# Fitting a minibinder to an Rrf2 family regulator

How does a small protein grip a surface crowded with charge? This site on an Rrf2 family transcriptional regulator from Actinomycetota is rich in acidic side chains, mixed with basic and nonpolar ones. Water already solvates charges well, so a binder must repay whatever it covers with close packing and well-placed polar partners.

The target sequence: MDTKFSVAIHLLILTSESDEPMSSEQIANSVGTNASYVRKVATRLGRAGIIEGRRGVSGFSLLKAPERISLLDVYRAVEQTEDVHVFDVHQNPSDECIVGRNIRPVLNGMFREAERVVERELAGATLADCIERMREQIEKGPAGEKSEASEGSEAGAASVHDQEGKDR

The 76-residue starting binder: MKKKLNEEEIEKVLEKYLKKGKELQDKNGVDGKGPYRYYNKAKRAYYRPLRQHLPSIEERIAKKRELDKKIAKIMQ

Folding the sequences together gives this model.
Amino acid sequence: MDTKFSVAIHLLILTSESDEPMSSEQIANSVGTNASYVRKVATRLGRAGIIEGRRGVSGFSLLKAPERISLLDVYRAVEQTEDVHVFDVHQNPSDECIVGRNIRPVLNGMFREAERVVERELAGATLADCIERMREQIEKGPAGEKSEASEGSEAGAASVHDQEGKDR
Amino acid sequence: MKKKLNEEEIEKVLEKYLKKGKELQDKNGVDGKGPYRYYNKAKRAYYRPLRQHLPSIEERIAKKRELDKKIAKIMQ
Repeated sequence: MDTKFSVAIHLLILTSESDEPMSSEQIANSVGTNASYVRKVATRLGRAGIIEGRRGVSGFSLLKAPERISLLDVYRAVEQTEDVHVFDVHQNPSDECIVGRNIRPVLNGMFREAERVVERELAGATLADCIERMREQIEKGPAGEKSEASEGSEAGAASVHDQEGKDR
Repeated sequence: MKKKLNEEEIEKVLEKYLKKGKELQDKNGVDGKGPYRYYNKAKRAYYRPLRQHLPSIEERIAKKRELDKKIAKIMQ
């Protein structure tokens, strides 16, 4: 199972959310892969009209609003296929058996129905949905940890707190 | 020491880029050439100087949501 689809989503979130442009190498460091793989994914996204390279500088730009980029669009771009493919059917069943000679059309039909459900789900989800989920995940923070207190001066100097006496 | 934020200047840059994006959208359609490039420029030009005056992750994300809503409304 390749990872082009998930790497594409990671790249697109970085492209949309990073405060500074990111080179292919910086994106690869975030993904945990090499820059050549990132460029391969970016090339496919570019051919599909989802991103473009920035002229004379590093990094990419979205060509469409995140709300107008479906996850099915992203999947099709990087897998270079119209159809989601999840399941394989064995190739050489015996045609001497009535089940063997009929199993491929039976399973192909059933598997294609399941894959269409996946396609509908991906078509109904957008890059904007991914970005919002990422923002929510970031706001949640590490499990069981809350950032109520300031670090630094409050811990060291100013639990004097709060300065609140000063403001009030 | 924080740098003083020039709110008038960054609002002026934001509105300039939003207007340019809208002009291209009206000419070429929302999925046409150019509009989203200017909407991205608007977001970056507005958020970048403002970020250093937003001390928490929650405030930074809230501002990004606010900008996204503003742009989505213009794109409609």

All structures here are modeled, and every binding effect is a prediction drawn from them, not a measurement. Each step makes substitutions in the working design, the best binder so far, and is compared with it.

## The binder's helices and loop

Do R48K and E58K together improve binding? Yes, the prediction improves, and both enter the working design. On binder helix 2, Lys48 keeps arginine's salt bridge to target Glu20. On helix 3, Glu58 only grazed target Glu139, whereas Lys58 packs against it and Gly144, hydrogen-bonding to the glycine backbone. Removing an acid beside an acid plausibly helps, though neither substitution is tested alone.

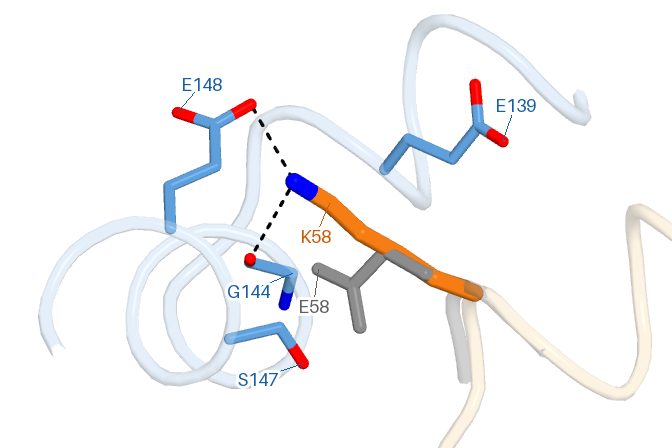
E58K near target Glu139 and Gly144, with the old side chain gray, the new one orange and target residues blue. Each close-up shows one of several predicted models, with close polar atoms joined by dashes; only those that persist from model to model count as bonds in the text.

Does V30P at least match the working design? No, it is predicted to fall short. Like valine, this loop proline packs against target Arg68. Elsewhere, binder Lys43 gains a hydrogen bond to target Ser16, but binder Arg51 and Lys64 lose contacts with target Asp19. A stiffer loop may subtly reposition the helices.

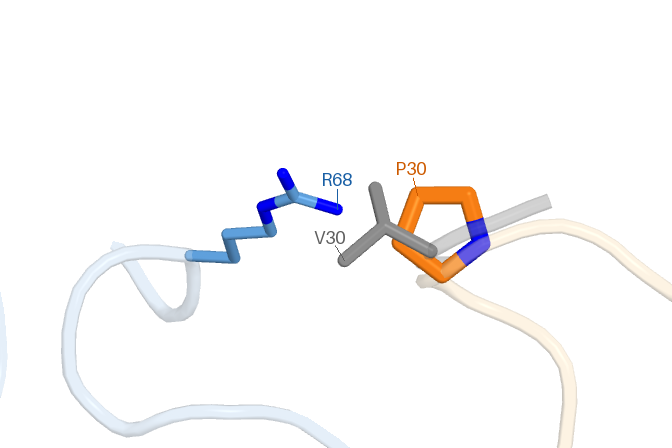
V30P beside target Arg68.

What does A72L do to binding? Predicted binding is about unchanged, so alanine stays. Alanine on helix 3 had no steady partner, while leucine reaches target Glu67. Helix 2 gains contacts too, but binder Lys64 loses its salt bridge to target Asp19, so gains and losses may cancel.

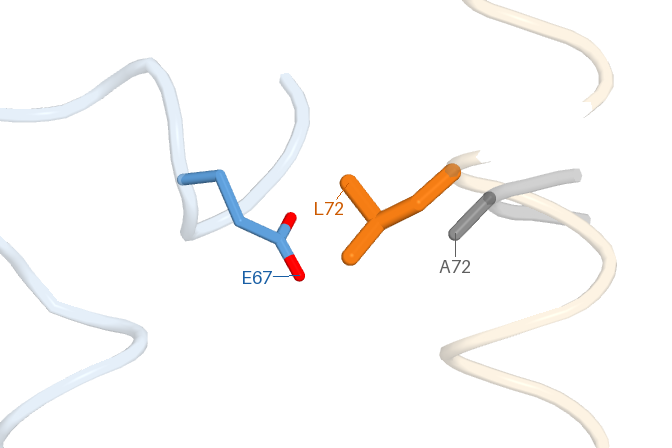
A72L beside target Glu67.

Do K58I and D68E leave binding intact? No, predicted binding drops sharply. Binder Ile58 retains the packing but cannot hydrogen-bond to target Gly144. Binder Glu68 keeps aspartate's salt bridge to target Arg135, yet the longer acid lies near target Glu17, inviting repulsion. The pose shifts, and binder Ile61 leaves target Glu139. Either substitution could be responsible.

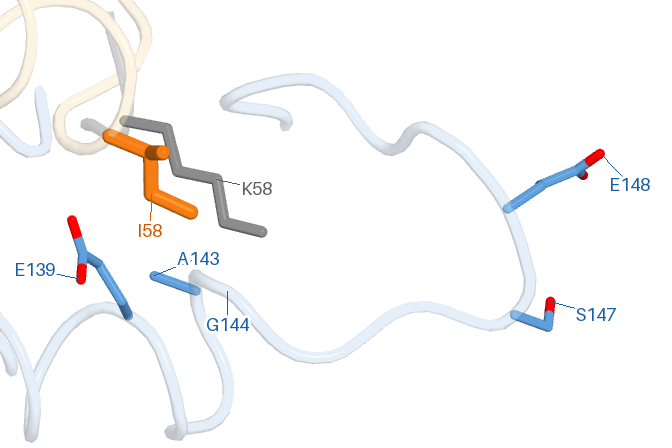
K58I near target Glu139 and Gly144.

Are D68P and A72P likely to hurt the interaction? Yes, severely: the model yields no reliable complex. The acid that paired with target Arg135 is gone, and both prolines sit in binder helix 3. Proline lacks the backbone hydrogen a helix uses for bonding, so distortion is plausible.

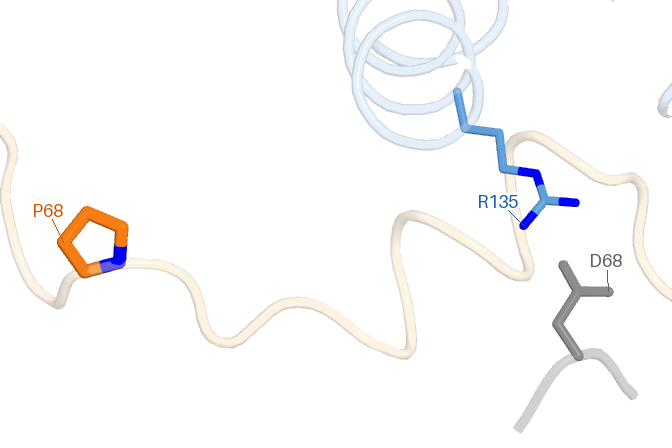
D68P, overlaid on the earlier pose, near target Arg135.

## Facing the target's charged patches

Is the V30Q, Y47H variant an improvement? No, it is a predicted regression. Binder Val30 packed against target Arg68, and binder Tyr47 against target Asp19; their replacements only brush those regions. Neighboring binder Asp31 also loses its packing on that arginine. New hydrogen bonds from helix 2 apparently cannot offset the looser fit.

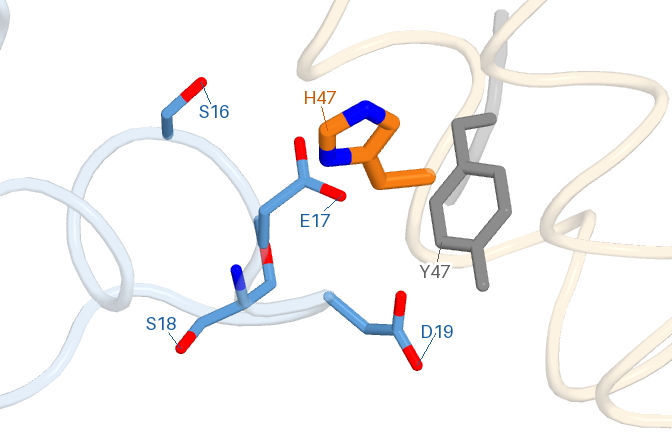
Y47H near target Ser16 through Asp19, with the old binder overlaid on the new pose.

Can R65K hold the working design's level? No, it is expected to bind less well. Arg65 on binder helix 3 bridges target Glu132 and Glu139. Lysine keeps the charge but forms neither salt bridge, and the pose shifts. Arginine's longer reach and broad, branched tip probably suit these two acids better.

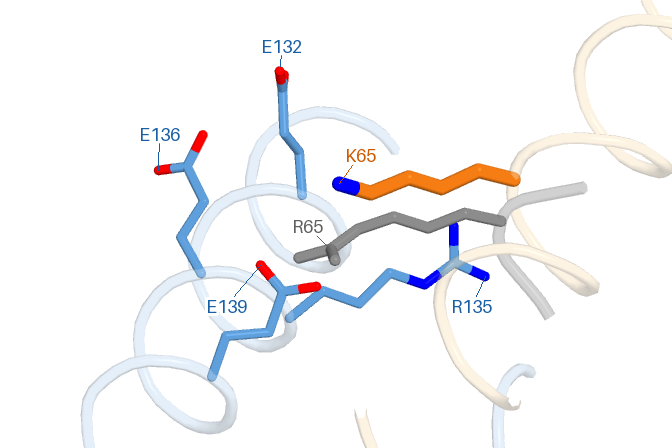
R65K among target Glu132, Arg135 and Glu139.

How do D31L and Y47K affect binding? They greatly impair it in the prediction. Binder Leu31 still packs on target Arg68 but gives up aspartate's salt bridge. Binder Lys47 keeps contact with target Asp19 and adds hydrogen bonds to the Ser16 and Ser18 backbones, in a shifted pose. The lost charge pair or lost ring may outweigh those additions.

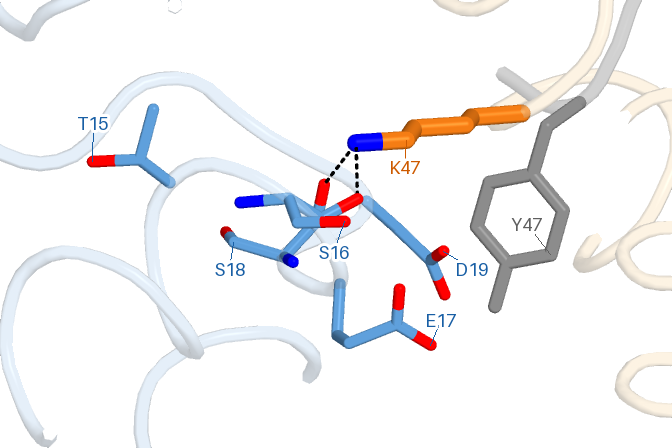
Y47K beside target Ser16, Ser18 and Asp19.

Does binding survive Y36R and K64E? No, the prediction is far worse, with no trustworthy pose. Tyr36 on binder helix 2 lay across the target loop from Leu62 to Pro66. Binder Lys64 engaged target Asp19 and the Glu17 backbone. Losing a broad ring and facing acid with acid could each be damaging.

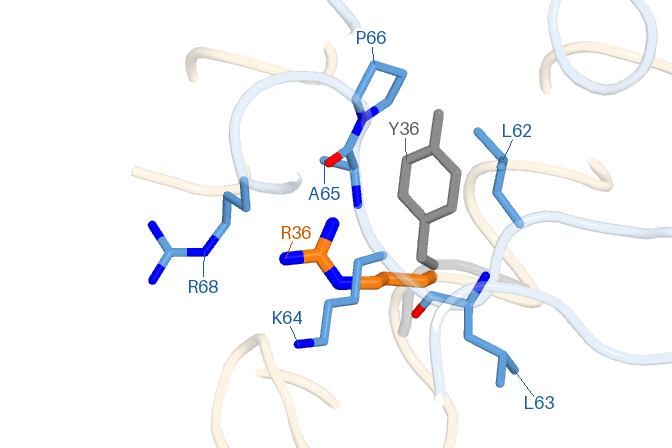
Y36R, overlaid on the earlier pose, against target Leu62 through Pro66.

Would K58N hurt the interaction? No, predicted binding stays about level, and lysine is retained. Binder Asn58 packs on target Glu139 but loses Gly144, while helix 2 gains hydrogen bonds. Neither the positive charge at 58 nor its backbone bond seems essential, so losing them is unlikely to explain the K58I, D68E result by itself.

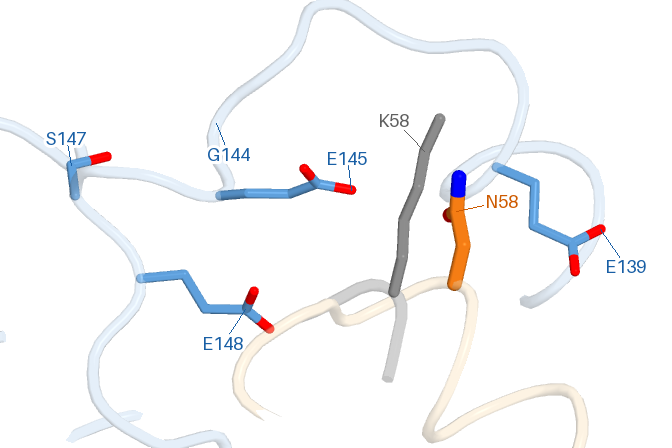
K58N near target Glu139 and Gly144.

## Along binder helices 2 and 3

Do Y36P and Y47K make a better binder? No, a far worse one is predicted, without a dependable pose. The binder loses the rings that rested on the target's Leu62–Pro66 loop and Asp19, and proline may disturb helix 2. Their separate costs remain unknown.

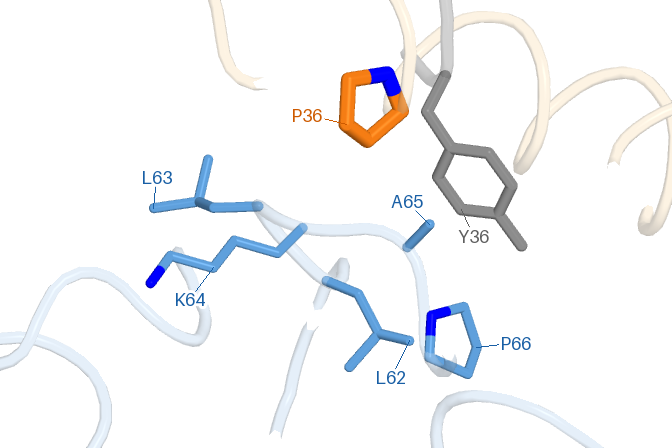
Y36P by target Leu62 through Pro66.

Is the N40E, Y47W variant at least as good as the working design? Yes, it roughly matches it in the prediction, but is not carried forward. Binder position 40 trades a hydrogen bond to the target Leu62 backbone for bonding and packing with Ser61. Binder Trp47 preserves packing on target Asp19 and adds a hydrogen bond, suggesting that another large aromatic can serve here.

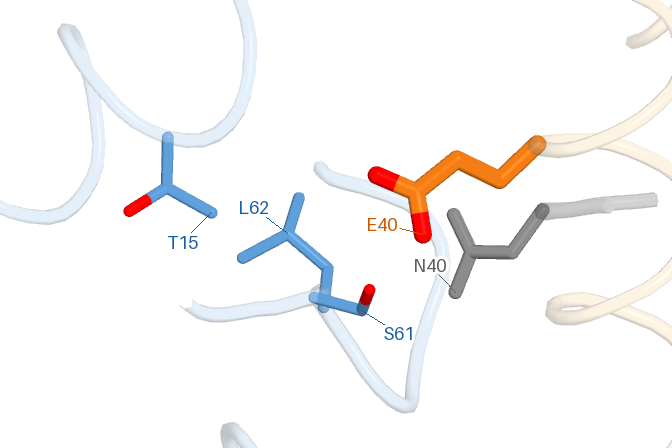
N40E near target Ser61 and Leu62.

What happens to binding with I61D? It is predicted to suffer badly, and no convincing complex emerges. Ile61 on binder helix 3 nestles against target Ile138 and the side chains of Arg135 and Glu139. Aspartate probably fails by putting a short, charged group into a largely nonpolar contact beside another acid.

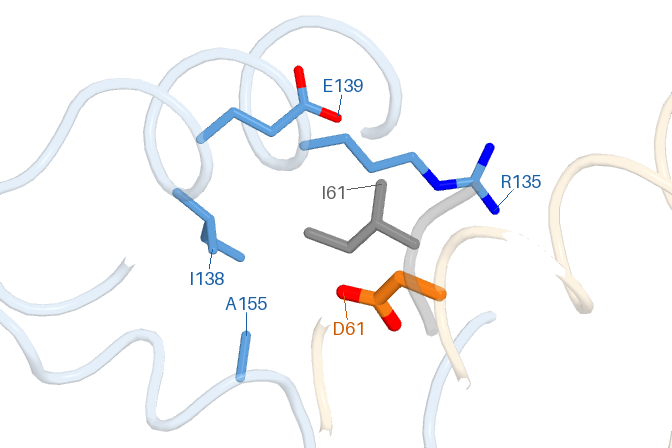
I61D among target Arg135, Ile138 and Glu139.

Does K64P preserve binding? No, the predicted loss is large, and the pose cannot be trusted. Proline can supply neither binder Lys64's hydrogen bond to the target Glu17 backbone nor its salt bridge to Asp19. It may also kink helix 3, so this step cannot separate lost contacts from lost structure.

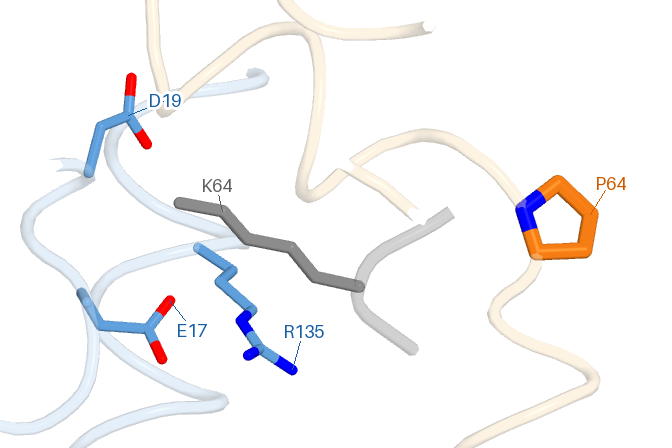
K64P, overlaid on the earlier pose, near target Glu17 and Asp19.

Is N40H likely to harm the interaction? No, it is predicted to help greatly, and it joins the working design. Binder His40 keeps asparagine's hydrogen bond to the target Leu62 backbone, adds one to the Thr15 backbone, and packs against both residues and Ser61. As the pose shifts, binder Lys43 bonds to target Ser16 and binder Arg44 packs on target Asp19 and Glu20, although binder Lys64 loses its salt bridge. A ring that both fills space and hydrogen-bonds seems to seat helix 2 better.

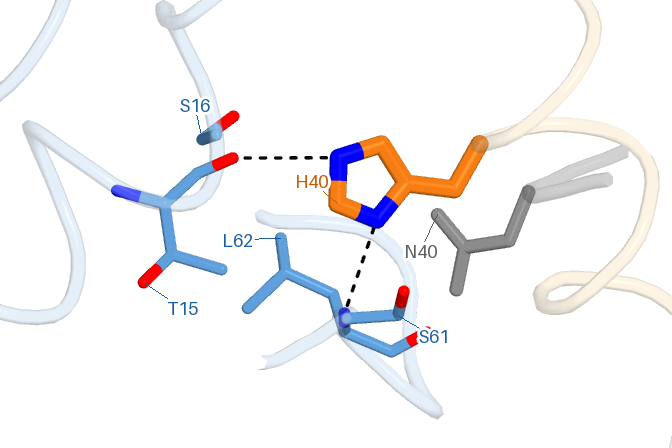
N40H among target Thr15, Ser61 and Leu62.

Does I57E improve binding? No, predicted binding is neither better nor worse, so isoleucine stays. On binder helix 3, isoleucine packed against target Glu148, while glutamate meets target Ile138 in a shifted pose. The contacts do not explain why this acid is tolerated.

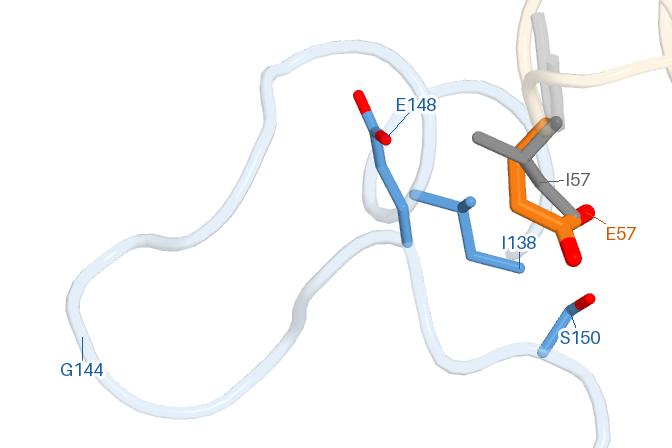
I57E near target Ile138 and Glu148.

## The whole interface

The best design carries N40H, R48K and E58K. It has a confidently modeled interface and is predicted to bind far better than the starting binder.

Its sequence: MKKKLNEEEIEKVLEKYLKKGKELQDKNGVDGKGPYRYYHKAKRAYYKPLRQHLPSIKERIAKKRELDKKIAKIMQ

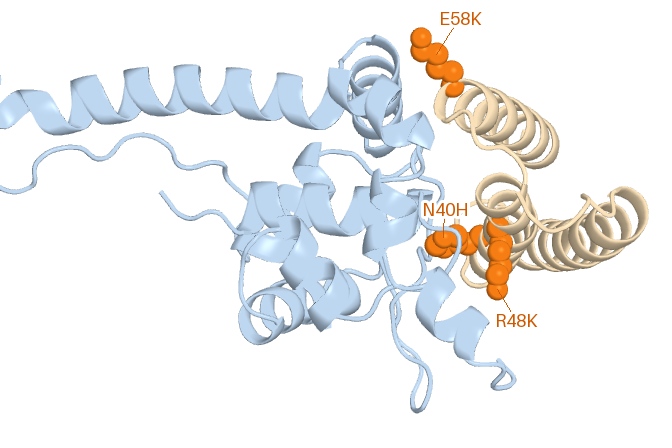
The final complex, with the target pale blue, the binder pale orange and side chains changed from the start as orange spheres.

So what does this target want? On binder helix 2, the predictions favor histidine at 40, reaching the target Thr15 and Leu62 backbones. Combined substitutions suggest keeping Tyr36 on the target's Leu62–Pro66 loop and a large aromatic at 47. Binder Lys48 and Arg51 supply positive partners for target Glu20 and Asp19.

On binder helix 3, the predictions favor nonpolar Ile61 against target Ile138, arginine over lysine at 65, and lysine or asparagine at 58. They also support keeping binder Lys64 by the target Glu17 backbone and, less directly, binder Asp68 opposite target Arg135. In the binder loop, Val30 and Asp31 appear to suit target Arg68.

The predictions argue against prolines in these helices or at 30, an acid at 61, and assuming that side chains of equal charge are interchangeable. Extra contacts alone are no assurance, since several variants gain them without any predicted benefit.